Target, a DUF3565 domain-containing protein from an Anaerolineae bacterium: MVDFKRSISGFHQDELGDWVAELACGHQRHVRHNPPWTNHPWITTPAGRRSFIGIEIECKYCREEKSQENN

Starting binder, a nanobody (VHH), numbered sequentially along the chain: QVQLQESGGGLEQAGDSLRLSCAASGLFEYEILDGWFRQAPGKEREFVAYISIRTGSTYYTNSVKGRFTISRDNAKNTVYLQMNSLKPEDTAVYYCARQAIRDDGDYLELEDYWGQGTQVTVSS

The site took in the target's strand residues around Arg29 and Ile57, the loop through Arg32, and helical stretches around Trp42 and Phe52. The starting nanobody could not be placed on the target with confidence. All structures and binding effects here, however plausible, were computed rather than measured.

The sequence containing D103N and D112A, both in CDR3, was predicted to bind more tightly than the start. A defined complex emerged, with Asn103 hydrogen bonding to the target's Arg29 and the backbone of its Glu58, while Ala112 had no lasting partner. Unlike aspartate, asparagine can donate hydrogen bonds, which may have helped, though either swap could have mattered. This mutant became the baseline.

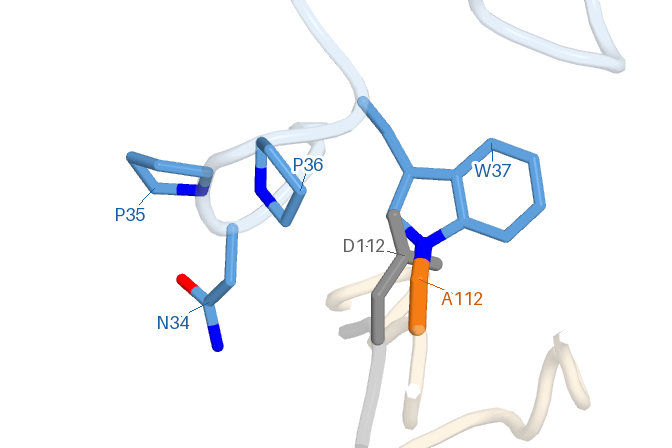
D112A near the target's Asn34, Pro35, Pro36 and Trp37, with the old side chain gray, the new one orange and target residues blue. The close-ups each come from a single predicted structure, whose polar contacts are dashed; some don't hold up in repeat predictions, and the text doesn't count them.

With G105S and L110P applied to CDR3, predicted binding went down, and the baseline stood. Gly105 had made a backbone hydrogen bond to the target's Arg29. Leu110 had rested against the target's Val31, His33, Ile43 and Phe52 and paired backbones with Arg32 and Asn34. The mutant had no reliable placement, perhaps because proline lacks the backbone NH for such pairing.

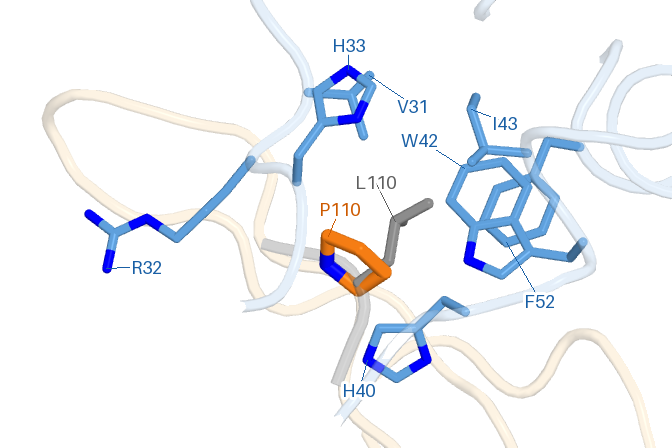
L110P with the target's Val31, Arg32, His33, Ile43 and Phe52.

Modelled binding after L110P and E111I deteriorated, so neither was kept. Besides replacing Leu110, this mutant removed the CDR3 glutamate that had touched and hydrogen bonded to the target's Asn34, a bond isoleucine's side chain cannot make. Disturbing adjacent attachments to one loop could explain why the complex was again poorly defined.

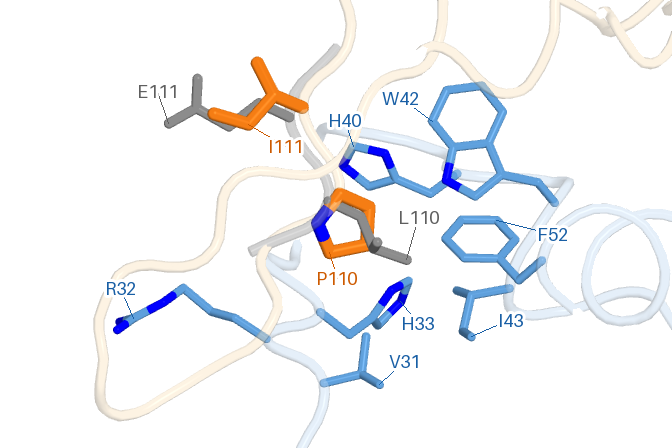
L110P and E111I with the target's Val31, Arg32, His33 and Phe52.

The mutant with Y59K in CDR2 and G105R in CDR3 was expected to bind less avidly than the baseline and was dropped. Tyr59 had leaned on the target's Ala47, and Gly105 had bonded to its Arg29. No dependable complex remained. Adding positive charge near a target arginine may have been unfavorable, but the swaps could not be separated.

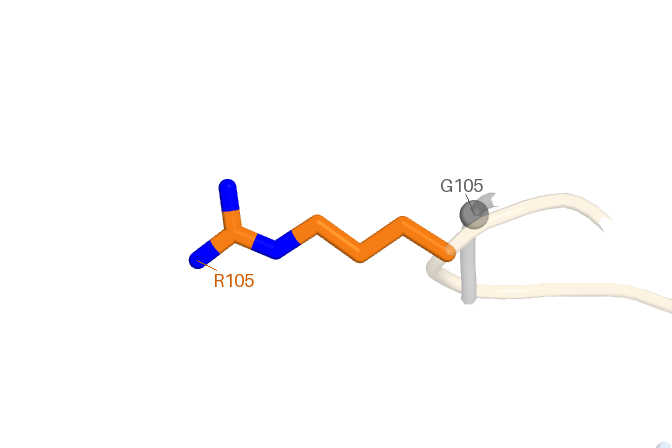
G105R, with no target residue close enough to be drawn.

The sequence containing Y30H in CDR1 plus Q99F and A100G in CDR3 bound more tightly in the prediction. Gln99 had lain against the target's Trp42, whereas Phe99 met Trp37 and His40, plausible partners for an aromatic ring. Tyr30 had only grazed the target's Lys5 and Glu56, and His30 and Gly100 made no consistent contact.

Elsewhere, the binder's Tyr50, Tyr59 and Ile101 picked up the target's His40, Pro41 and Ile57, respectively. The binder's Leu108 left Arg29, and its Leu110 gave up Val31 and the backbone bond to Arg32. Phe99 was the most obvious contributor, though not tested alone, and all three swaps entered the baseline.

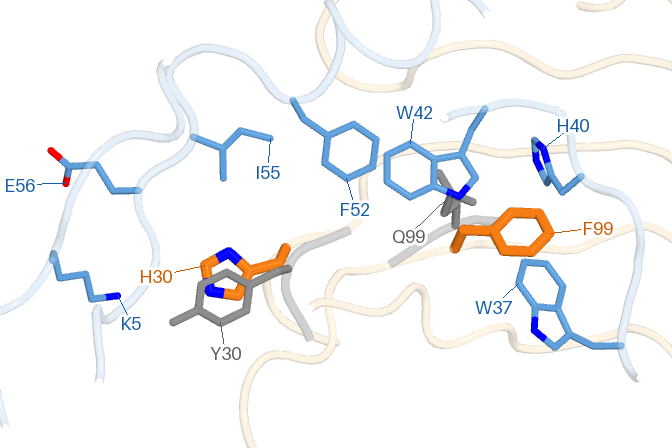
Q99F and Y30H with the target's Lys5, Trp37, His40, Trp42 and Glu56.

When S52M in CDR2 and D106N in CDR3 were applied, predicted binding fell sharply, and both were discarded. Ser52 had hydrogen bonded to the target's Ser51, while Asp106 only brushed its Arg29 and Lys60. Methionine is bulkier and has no hydroxyl, and asparagine gave up a charge complementary to those basic residues. Either could have left the placement unresolved.

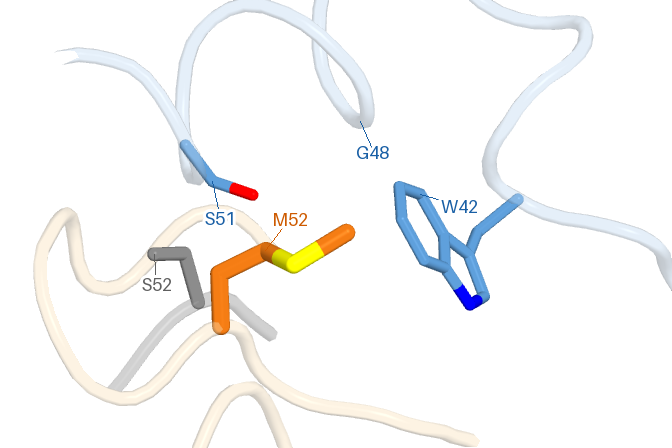
S52M with the target's Trp42, Gly48 and Ser51.

Computed binding after Y59V in CDR2 and Y107K in CDR3 deteriorated, leaving the baseline in place. Tyr59 had covered the target's Pro41 and Thr45, but valine touched Ala47 instead. Tyr107 had lain along the target's His30 and Arg32, its backbone bonded to Arg29, whereas lysine ended up against Glu58 as the nanobody shifted. A positive side chain probably suited that arginine-rich stretch poorly.

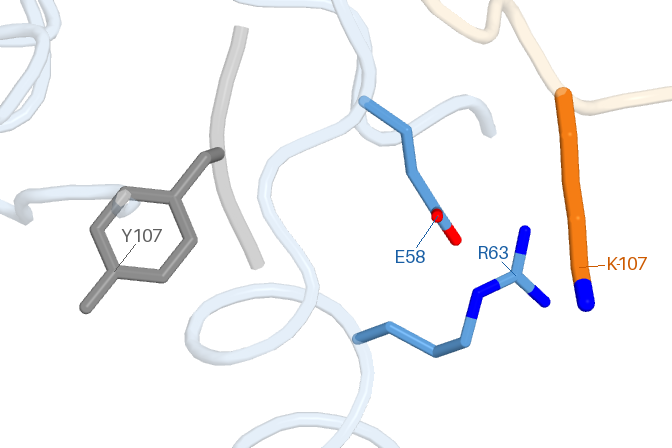
Y107K with the target's Glu58 and Arg63, the old binder laid onto the new pose.

The CDR3 mutant Y107F plus L108Y was likely, by prediction, to bind less avidly than the baseline, and was set aside. Leu108 had touched the target's Val31 and paired backbones with His30 and Arg32. In a shifted complex, Tyr108 instead met the target's Lys5 and Glu56 and paired with Glu58. Phe107 lost the tyrosine's contacts and merely skimmed the target's Arg63. The larger residue at 108 may not have fitted the original pairing.

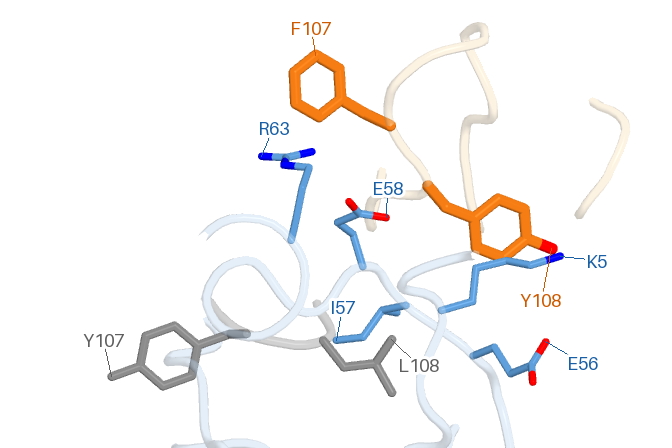
L108Y and Y107F with the target's Lys5, Glu56, Glu58 and Arg63, the old binder laid onto the new pose.

The sequence containing E29G and I32M, both in CDR1, was modelled as binding more loosely and was not kept. The binder's position 29 had no regular partner either way, and Met32 touched the target's Phe52 and Ile55 just as isoleucine had. Those contacts did not explain the result. Some nearby ones were exchanged, and the binder's Tyr50 lost its hydrogen bond to the target's Thr45.

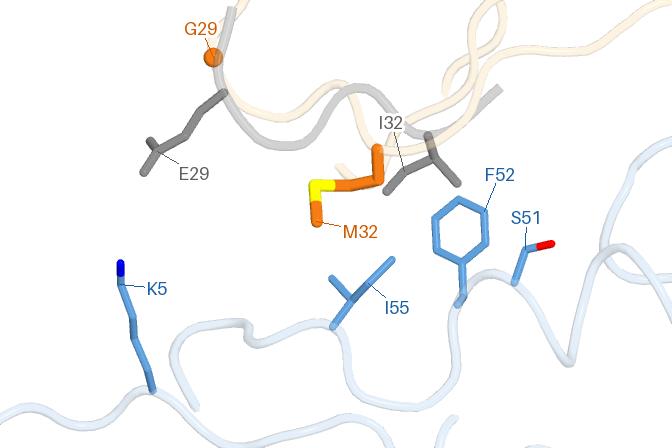
I32M and E29G with the target's Lys5, Ser51, Phe52 and Ile55.

With L33Q in CDR1, R54S in CDR2 and L110V in CDR3, predicted binding dropped steeply, so the baseline stayed. Leu33 had lightly touched the target's His40, Trp42 and Ser51. Arg54 had bonded to the target backbone at Ser51 and Ile53 and lain against Ile55, and Leu110 had nestled among Trp37, Trp42 and Phe52. The mutant could not be placed reliably, plausibly because it lost both reach and hydrophobic surface.

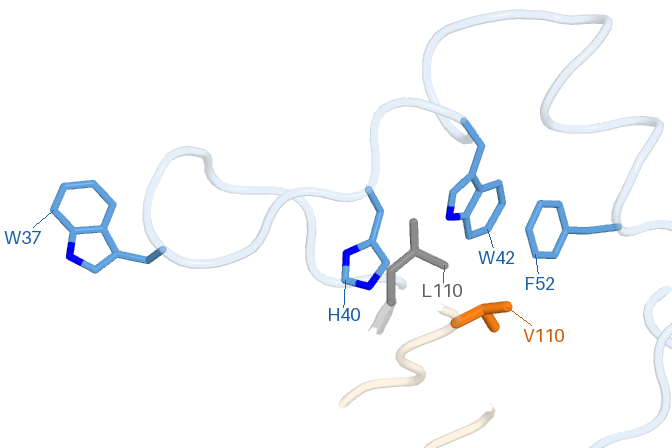
L110V with the target's Trp37, His40, Trp42 and Phe52.

Expected binding after S52T in CDR2 and E109P in CDR3 deteriorated badly, and both were rejected. Glu109 had lain against the target's Arg32 and formed a salt bridge with it, which proline cannot do. Threonine kept a hydroxyl like the one bonding to the target's Ser51, but its extra methyl might have crowded that spot. With no clear complex left, the cause remained uncertain.

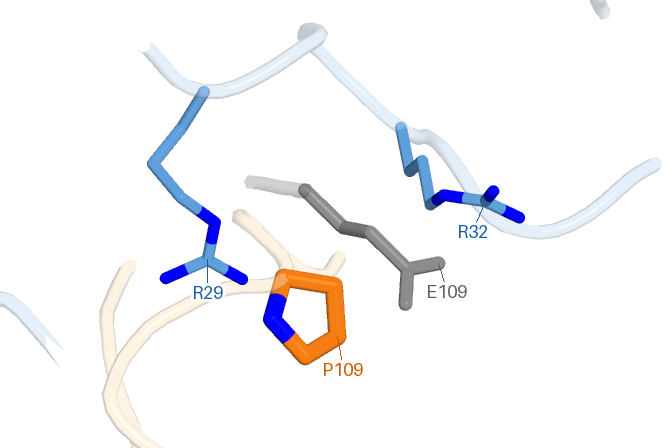
E109P with the target's Arg29 and Arg32.

The mutant with I32M and L33M in CDR1 and G105R in CDR3 was predicted to bind less avidly than the baseline, which stood. The nanobody shifted, Met32 lost the target's Phe52 and Ile55, and Met33 only grazed Ile55. The backbone at binder position 105 switched from the target's Arg29 to Lys60. A new salt bridge from the binder's Glu44 to the target's Arg50 apparently did not offset the lost hydrophobic contact.

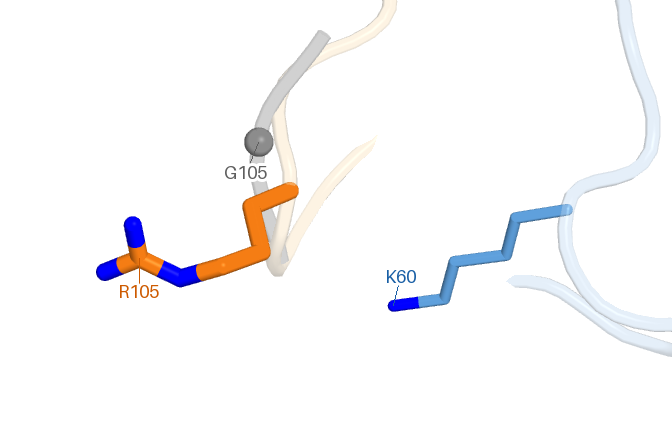
G105R with the target's Lys60.

The sequence containing S52M in CDR2 and L108P in CDR3 bound far more loosely in the model and was discarded. Methionine again removed the hydroxyl that bonded to the target's Ser51. Proline removed the backbone NH where Leu108 had paired with the target's His30 and Arg32. Either loss could account for the lack of a settled complex.

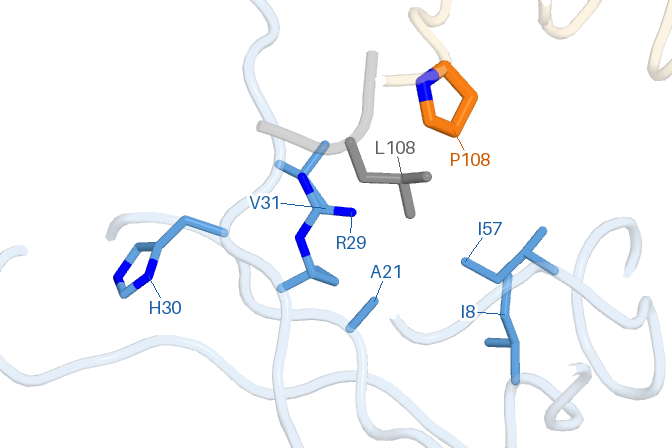
L108P with the target's Arg29, His30, Val31 and Ile57, the variant laid onto the earlier design's pose.

When D104E and L110P were applied to CDR3, predicted binding went up, giving a new baseline. Neither acid at 104 had a consistent partner. Leu110 had sat among the target's Trp37, Trp42 and Phe52, while Pro110 met Val31, Arg32 and His40 in a shifted complex. The binder's Leu33 gained the target's Ser51, and its Phe37 moved from His40 to Pro41.

Unlike in the earlier L110P mutants, the leucine being replaced no longer made backbone bonds to the target. That may have made proline affordable, although D104E could also have contributed.

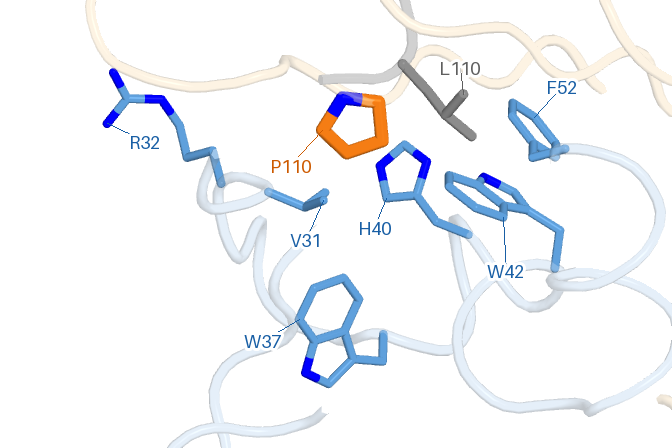
L110P with the target's Val31, Arg32, Trp37, His40, Trp42 and Phe52.

Modelled binding after G105S and E111I in CDR3 improved, and both joined the baseline. Gly105's backbone had bonded to the target's Arg29 and Lys60. Ser105 kept Lys60, and the backbone of the binder's Glu104 took over Arg29. The binder's Tyr107 gained a hydrogen bond to the target's Arg32, while a few contacts in and near CDR2 were lost.

Ile111 only brushed the target's His40, as the glutamate had. Each swap had previously accompanied a predicted loss, but Glu111 now had no Asn34 bond to give up, which probably made it easier to replace.

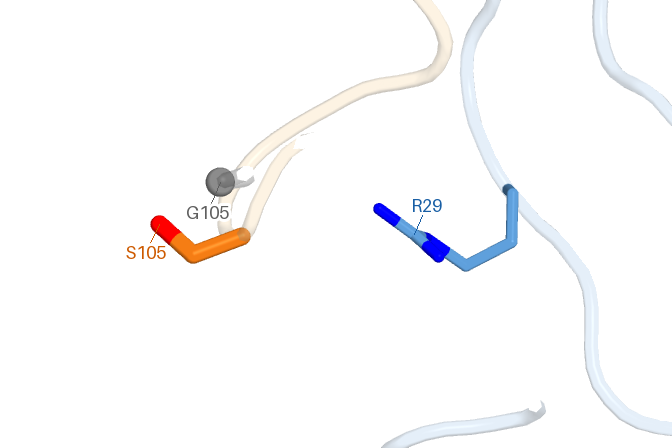
G105S with the target's Arg29.

The mutant with Y50L in CDR2 plus I101F and E109D in CDR3 was expected to bind much less avidly than the baseline and was dropped. Tyr50 had hydrogen bonded to the target's Thr45 and covered Ala47 and Gly48, whereas leucine made no lasting contact. Phe101 kept the target's Phe52 but traded Trp42 for Ile55 and Ile57. Asp109 preserved the salt bridge to the target's Arg32, although the binder's Tyr107 lost its bond there. Losing Tyr50 seemed the likeliest cost, but it was not isolated.

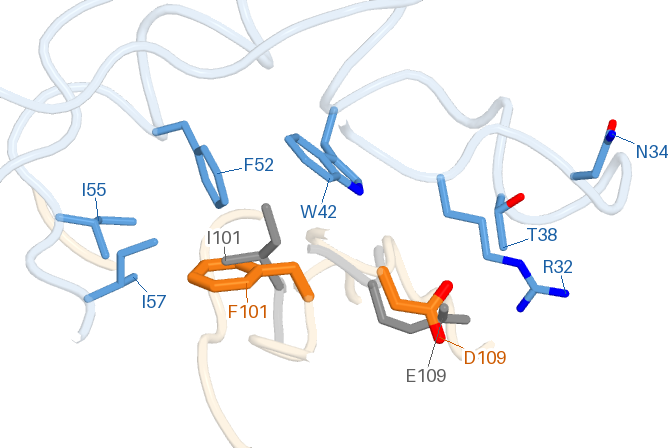
I101F and E109D with the target's Arg32, Trp42, Phe52, Ile55 and Ile57.

The best design overall carried Y30H, Q99F, A100G, D103N, D104E, G105S, L110P, E111I and D112A. It was predicted to bind far better than the start, with moderate confidence in the modelled interface.

Final sequence: QVQLQESGGGLEQAGDSLRLSCAASGLFEHEILDGWFRQAPGKEREFVAYISIRTGSTYYTNSVKGRFTISRDNAKNTVYLQMNSLKPEDTAVYYCARFGIRNESDYLEPIAYWGQGTQVTVSS

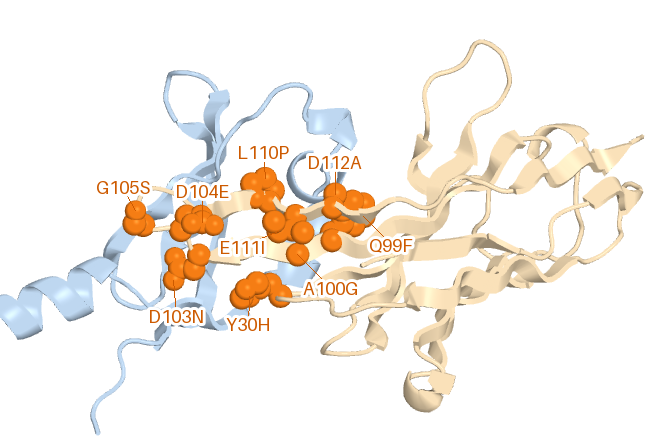
The whole final complex, with the target pale blue, the binder pale orange and side chains that differ from the start as orange spheres.

The predictions favored a CDR3 running along the target's Arg29 to Arg32, with Leu108 pairing backbones, Tyr107 and an acidic residue at 109 engaging Arg32, and Asn103 bridging Arg29 and Glu58. They also favored hydrophobic cover for the target's Pro41, Trp42, Phe52 and Ile55, supplied by the binder's Phe99, Ile101, Ile32 and Leu33. In CDR2, they favored Tyr50 reaching the target's Thr45, a long hydrogen bond donor at 54 and a small serine at 52.

Since swaps came in groups, the cautions were tentative. The predictions disfavored mutants with positive charge at binder positions 105 or 107, methionine at 32, larger residues at 52, tyrosine at 108, or proline at 108 or 109. They favored proline at 110 only once that position's backbone was no longer bonded to the target.